# Reshaping a minibinder for a VapC45 PIN-like protein

The target was a VapC45 PIN-like domain-containing protein from Flavobacteriaceae, and the sequence used may represent a single domain.

Target sequence: MMKIYIDSNYPRPVLKILEDVHNLQKQKKYEIERWEDNEINENDLKDSIFLVVDFQKKGISIPIIKQSEEGYKTIVCRVMDEKIDRFEFAMTVLRVWPHIIEKSDSKDKLFSFNYGGKKLRGVKIKNE

Starting binder, 64 residues: MTEEEIRKKREEELDKRMDKFDKLLDARIKKDLEEFTDPPEAIERYKRSLRAAAYKQLKKQYLD

Here is the predicted structure of the unmutated complex.
Amino acid sequence: MMKIYIDSNYPRPVLKILEDVHNLQKQKKYEIERWEDNEINENDLKDSIFLVVDFQKKGISIPIIKQSEEGYKTIVCRVMDEKIDRFEFAMTVLRVWPHIIEKSDSKDKLFSFNYGGKKLRGVKIKNE
Amino acid sequence: MTEEEIRKKREEELDKRMDKFDKLLDARIKKDLEEFTDPPEAIERYKRSLRAAAYKQLKKQYLD
Repeated sequence: MMKIYIDSNYPRPVLKILEDVHNLQKQKKYEIERWEDNEINENDLKDSIFLVVDFQKKGISIPIIKQSEEGYKTIVCRVMDEKIDRFEFAMTVLRVWPHIIEKSDSKDKLFSFNYGGKKLRGVKIKNE
Repeated sequence: MTEEEIRKKREEELDKRMDKFDKLLDARIKKDLEEFTDPPEAIERYKRSLRAAAYKQLKKQYLD
């Protein structure tokens, strides 16, 4: 069963709202788990999505890119605003959530969406 | 059972799930009120938006 690991940088109310929606679904095709340590095991290369937050204004932070280069499917919420609202954060994630789930079938390992946005986009890693 | 009766049952089940979501969200807002400094009208807008997003996800499982 697919696991969606949610970065501790997501506000706890966002996680709770996501769990509420998940527990109300008729068919549960994935599990949601809060990811609170930085250790990732090899079993997470298969059937896992890492939902992370990035506060960097320009580009995606190197550790996130490196995680995706190591084969871990990573979907990053980019927060470029100086202040975040927990309700807007939750609305953003819920709006994008179906697109996040669809990426389980993709061979690509890095995707992003913006806080306050509606679209999930692939991120090309430059090959030099 | 007719197709219409089946669809009506699915809609009723979805309505029950949405009622439960509304109650859970209200409870979370009430429990965490100190963390939400927004005016009451802004909180109501957020609740409606969250409900709409949740409905969109759940609808596919119950009506499709």

The site spanned two helical stretches of the target, P13 to L24 and R86 to P98, along with loop residues Q25 to Q27 and D85. The binder faced it with two helices and their connecting loop. All structures and binding effects described here were computed, and none was measured experimentally.

## The helices across the site

The first mutant combined R to Y at position 28 with A to P at position 53. Binder R28 lay against target K16 and formed a salt bridge with D20, while binder A53 touched target L94. The pair was predicted to bind far worse, and no reliable pose emerged. Proline may have disrupted the second helix, although neither swap was tested alone.

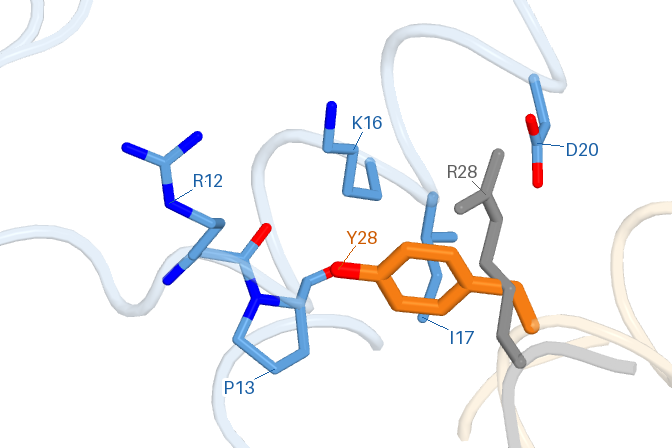
R to Y at position 28, overlaid on the earlier pose, with the old side chain gray, the new one orange and target residues including K16 and D20 blue. Dashes in these pictures mark polar contacts in a single prediction; the text counts only contacts that most of the models share.

Next came F to W at position 36 and L to M at position 58. In the binder's loop, F36 touched target R86 and F87; in its second helix, L58 met target L24 and Q25. The predicted effect was negative. Tryptophan added target P13, methionine traded target Q25 for V21, and binder E35 lost its salt bridge to target R86. Either new shape might have fitted less well.

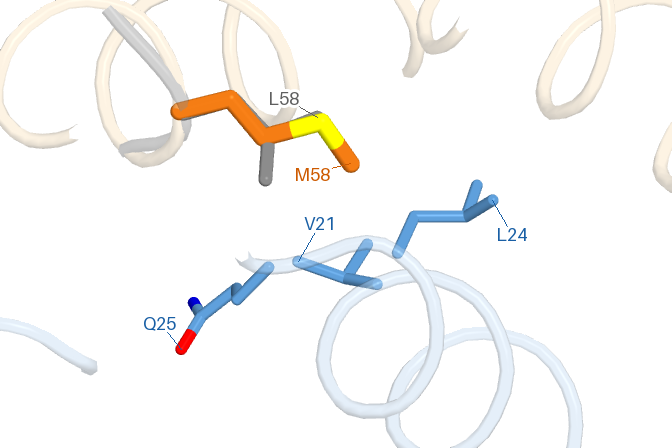
L to M at position 58, beside target V21, L24 and Q25.

R to L at position 28 replaced the arginine that contacted target K16 and D20. This mutant was predicted to bind better and became the running best. Leucine gave up the salt bridge and settled against target P13, K16 and I17, suggesting that covering this largely nonpolar patch was worth more than the charge pair.

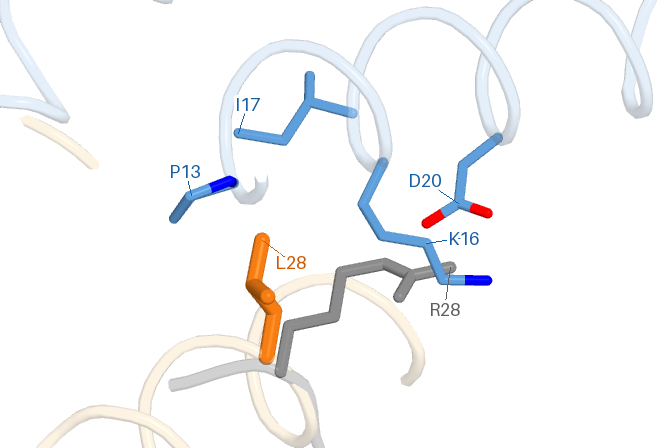
R to L at position 28, among target P13, K16, I17 and D20.

K to E at position 20 was then paired with T to V at position 37. Binder K20 rested on target L24, whereas binder T37 had no steady partner. The combination was computed to be favorable, and both swaps were kept. Their own contacts were unchanged, but binder D32 gained a salt bridge to target R86 and touched F87, which binder F36 released. The benefit may therefore have been indirect.

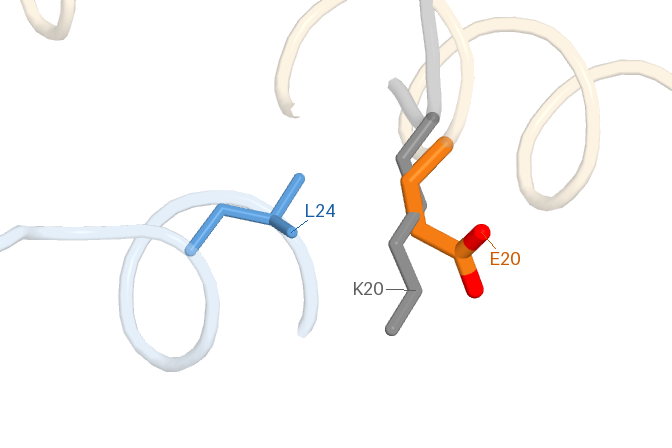
K to E at position 20, next to target L24.

Three swaps in the second helix followed: A to L at position 53, Q to I at position 57 and Q to S at position 61. The alanine touched target L94. Binder Q57 met target W97 and hydrogen-bonded to the L94 backbone, while binder Q61 bonded to target Q25 and the backbones of K26 and Q27. Together the swaps were expected to help, and all entered the running best.

Leucine now spanned target M91, L94 and R95, isoleucine met target V21 and W97, and serine kept contact with target Q25 and the bond to K26. Binder L58 also reached target V21. Broader hydrophobic packing plausibly outweighed the lost hydrogen bonds, though no single swap could be credited.

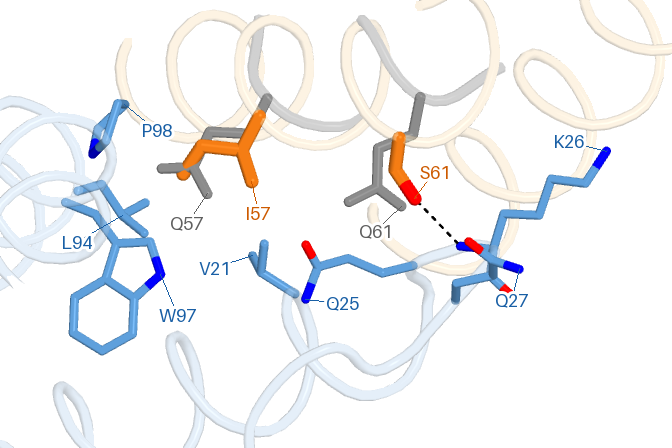
Q to I at position 57 and Q to S at position 61, with target residues including V21, Q25, K26 and W97.

## The surface around target D20 and L24

L to Y at position 24 altered a binder side chain that lay on target D20. Predicted binding was about the same, so the running best stood. Tyrosine reached target L24 as well, an added contact that brought no evident gain.

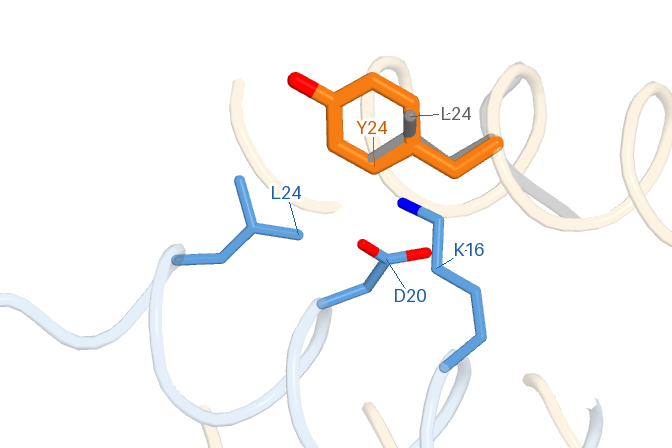
L to Y at binder position 24, near target K16, D20 and L24.

E to I at position 20 replaced the glutamate resting on target L24. The computed effect was neutral, and the swap was not kept. Isoleucine touched the same residue, suggesting that this contact did not require a negative charge.

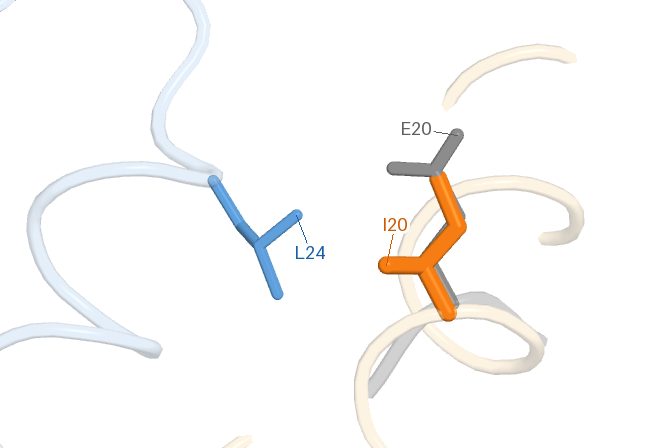
E to I at position 20, beside target L24.

Another mutant carried F to H at position 21, L to I at position 24 and F to K at position 36. Binder F21 covered target V21 and L24, while the other two residues touched target D20 and R86, respectively. The predicted effect was strongly negative. Isoleucine kept its contact, but histidine and lysine only grazed their partners. Binder L28 also lost target P13, and binder Y46 lost its hydrogen bond to target D85. Poorer hydrophobic cover at position 21 and repulsion between lysine and target R86 were both possible causes.

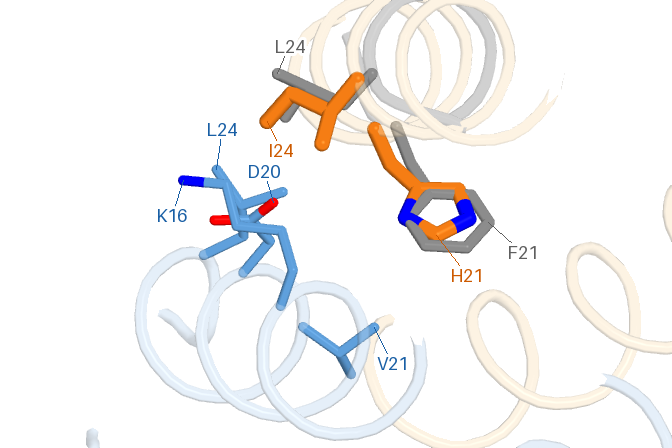
F to H at position 21 and L to I at position 24, facing target K16, D20, V21 and L24.

## The second helix and the connecting loop

Y to K at position 46 accompanied L to T at position 58. The tyrosine hydrogen-bonded to target D85 and lay against F87 and M91; the leucine contacted target V21, L24 and Q25. This mutant was predicted to bind far worse. It adopted a different pose, with lysine on target D20 and L24 and threonine on target F87. The original residues probably helped set the binder's orientation.

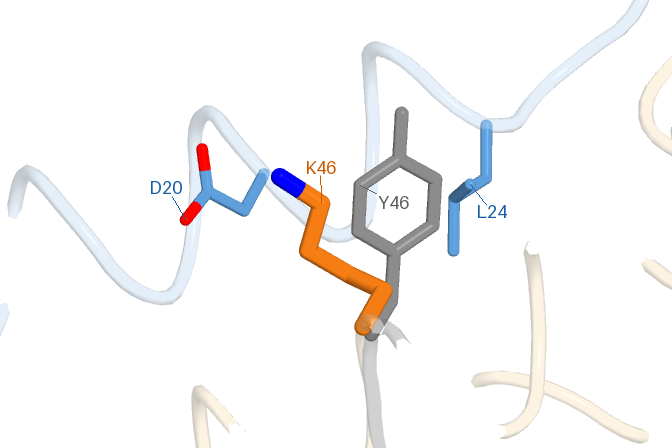
Y to K at position 46 near target D20 and L24, with the old binder overlaid on the new pose.

L to K at position 58 changed only the leucine on target V21, L24 and Q25. It was computed to be highly unfavorable. The pose again changed, with lysine forming a salt bridge to target D85 and touching F87. The likely explanation was the cost of burying a charge in the leucine's hydrophobic niche.

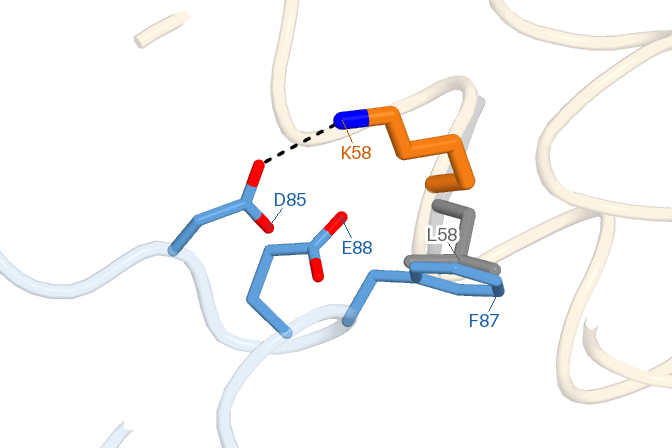
L to K at position 58 near target D85, F87 and E88, with the old binder overlaid on the new pose.

In the loop, F to D at position 36 replaced the ring lying on target R86. The swap was expected neither to help nor to hurt and was set aside. Aspartate kept the contact and added a salt bridge, perhaps compensating for the missing ring.

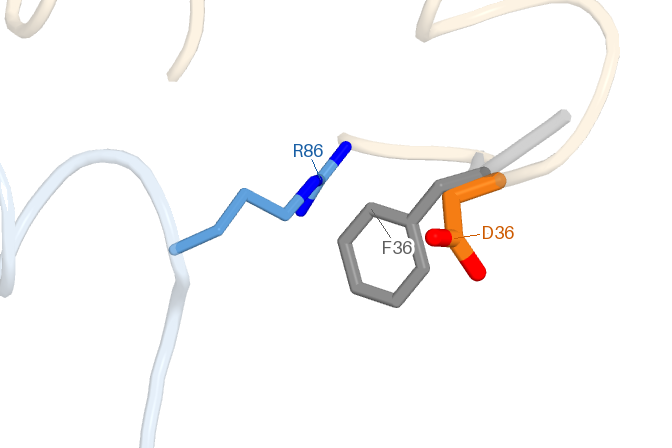
F to D at position 36, beside target R86.

## The flanks of the interface

R to F at position 17 came with Y to D at position 62. The arginine touched target L24, while the tyrosine bonded to that residue's backbone and rested on target Q25 and K26. The pair was expected to hurt greatly. Phenylalanine contacted target L24 and K26, but aspartate scarcely reached K26, and binder S61 lost its backbone bond there. A loosened hold on this target loop was a plausible cause.

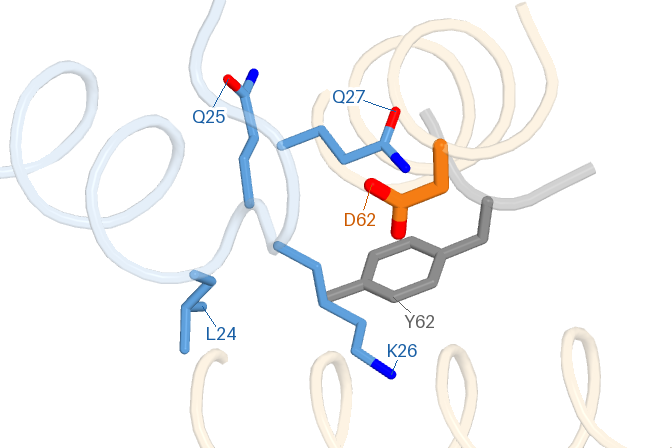
Y to D at position 62, alongside target L24, Q25, K26 and Q27.

L to K at position 24 exchanged the binder leucine on target D20. Predicted binding hardly moved, and leucine stayed. Lysine touched the same aspartate without forming a salt bridge, a reminder that neighboring opposite charges need not pair.

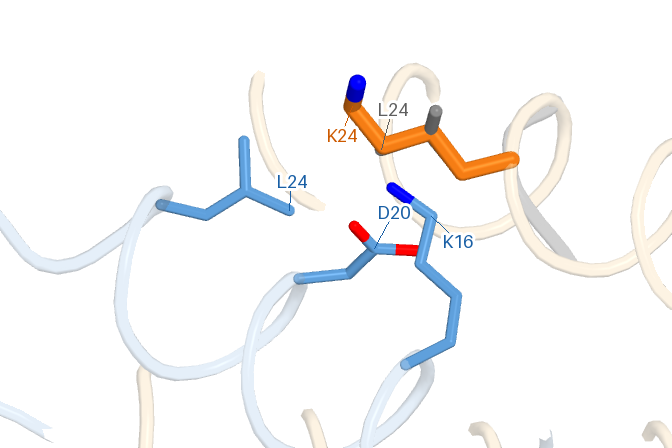
L to K at binder position 24, near target K16, D20 and L24.

The next mutant joined L to R at position 28, Y to F at position 46 and Y to K at position 62. On the target, the old residues respectively contacted P13, K16 and I17; D85, F87 and M91; and L24 to K26. The result was computed to be unfavorable. Arginine restored the salt bridge to target D20, phenylalanine kept target F87 and M91 but lost D85, and lysine found no steady partner. Binder R17 gained backbone hydrogen bonds to the target, but binder L58 lost target V21 and binder S61 lost its bond to target K26. Any of the swaps could have contributed.

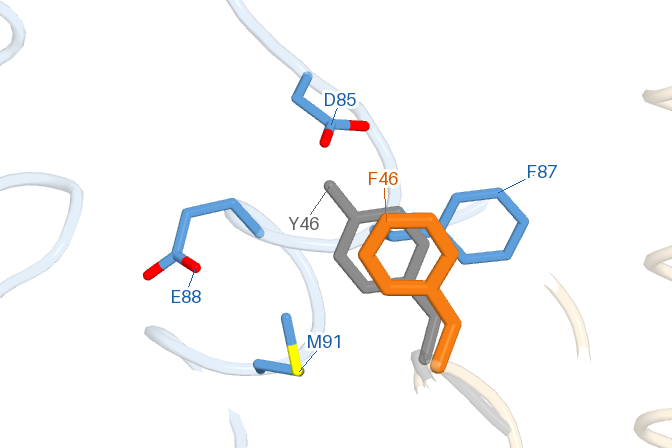
Y to F at position 46, among target D85, F87, E88 and M91.

E to Q at position 13, L to V at position 24 and Y to R at position 46 were tried together. The glutamate grazed target K26, the leucine touched target D20, and the tyrosine engaged target D85, F87 and M91. A large negative effect was predicted. Glutamine and valine kept the old contacts. Arginine formed a salt bridge with target D85 and retained F87, but both it and binder S49 lost target M91. The charge pair may have been a poor substitute for aromatic packing.

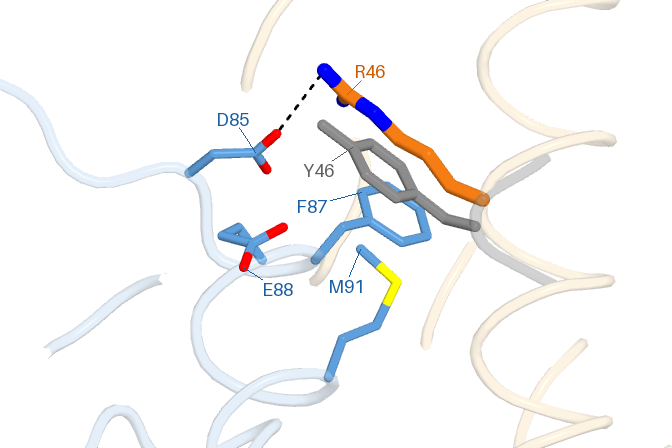
Y to R at position 46, with target D85, F87, E88 and M91.

## The patches around target I17 and M91

L to R at position 28 was also combined with F to E at position 36. The leucine covered target P13, K16 and I17, and the phenylalanine touched target R86. This mutant was predicted to bind about as well as the running best, which was retained. Arginine paired with target D20 and still touched I17, though close to the like charge of K16; glutamate had no steady contact. Binder D32 gained interactions with target P13, K16 and R86, which may have offset the loss of leucine.

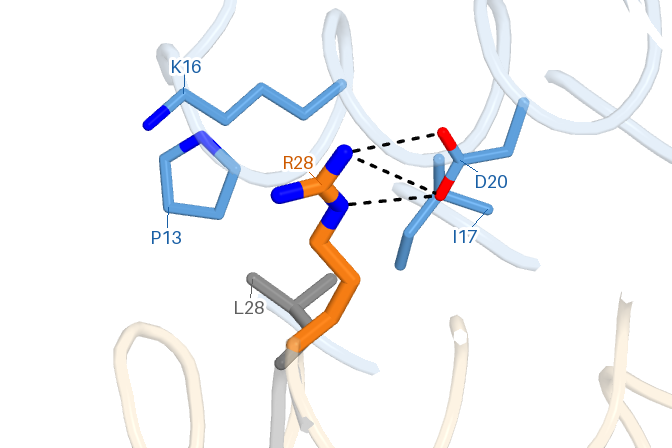
L to R at position 28, facing target P13, K16, I17 and D20.

L to M at position 53 replaced the leucine spanning target M91, L94 and R95. The predicted effect was neutral, and the swap was dropped. Methionine reached the same residues, so either hydrophobic side chain appeared adequate.

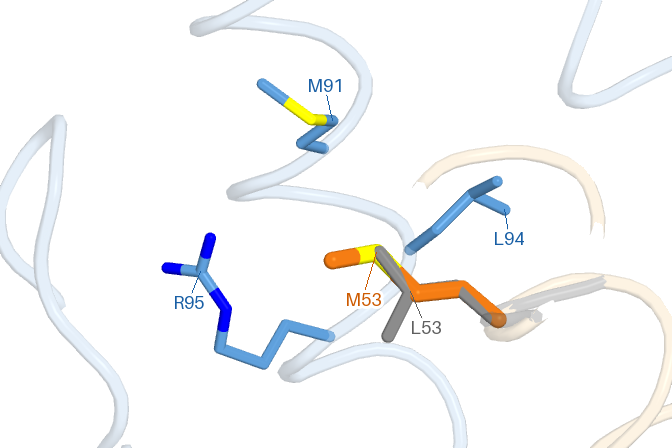
L to M at position 53, against target M91, L94 and R95.

E to W at position 20 was coupled with L to I at position 50. The glutamate touched target L24, and the leucine met target I17, A90 and M91. Computed binding was essentially unchanged, and neither swap was kept. Tryptophan stayed on target L24, while isoleucine traded target A90 for F87, apparently a tolerable rearrangement.

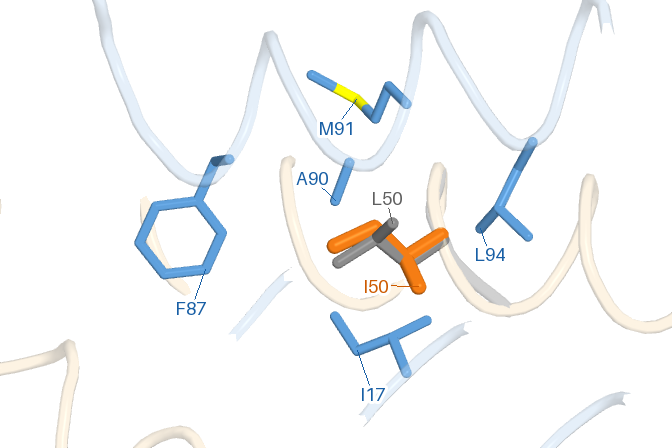
L to I at position 50, among target I17, F87, A90, M91 and L94.

A further mutant carried L to K at position 28, L to A at position 58 and Y to L at position 62. Binder L28 covered target P13, K16 and I17, while binder L58 and Y62 together held target V21 and L24 to K26. The combination was predicted to bind far worse. With no reliable pose, contacts could not explain the result, although reduced packing at separate parts of the site was a reasonable guess.

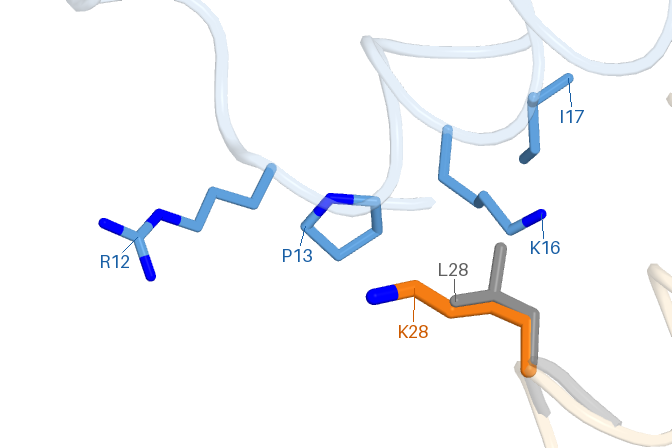
L to K at position 28, overlaid on the earlier pose beside target R12, P13, K16 and I17.

## The whole interface

The overall best was the fifth mutant, which had a confidently modelled interface and was predicted to bind far better than the start. It carried K to E at position 20, R to L at position 28, T to V at position 37, A to L at position 53, Q to I at position 57 and Q to S at position 61.

Final binder: MTEEEIRKKREEELDKRMDEFDKLLDALIKKDLEEFVDPPEAIERYKRSLRALAYKILKKSYLD

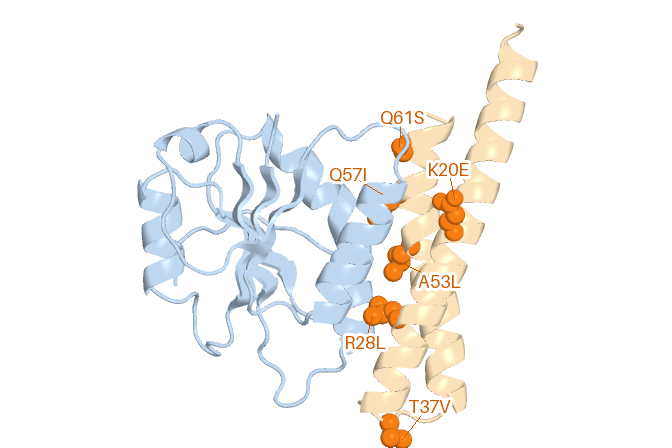
The final complex, with the target pale blue, the binder pale orange and side chains that differ from the start as orange spheres.

The predictions favored a hydrophobic binder face bordered by polar contacts. On the first helix, this meant leucine at position 28 over target P13, K16 and I17, with phenylalanine retained at position 21. On the second, it meant leucine or methionine at position 53, isoleucine at position 57 and leucine at position 58. Tyrosines at positions 46 and 62 combined packing with hydrogen bonds to the target's loops, alongside serine at position 61. The evidence for positions 21, 46, 57, 61 and 62 came only from combined swaps.

Binder positions 20 and 24 accepted varied side chains, and position 36 accepted aspartate beside target R86. The clearest thing to avoid was lysine at position 58. The predictions also disfavored combinations that put proline in the second helix, made position 21 polar or removed the tyrosine at position 46 or 62, even when a new salt bridge formed in exchange.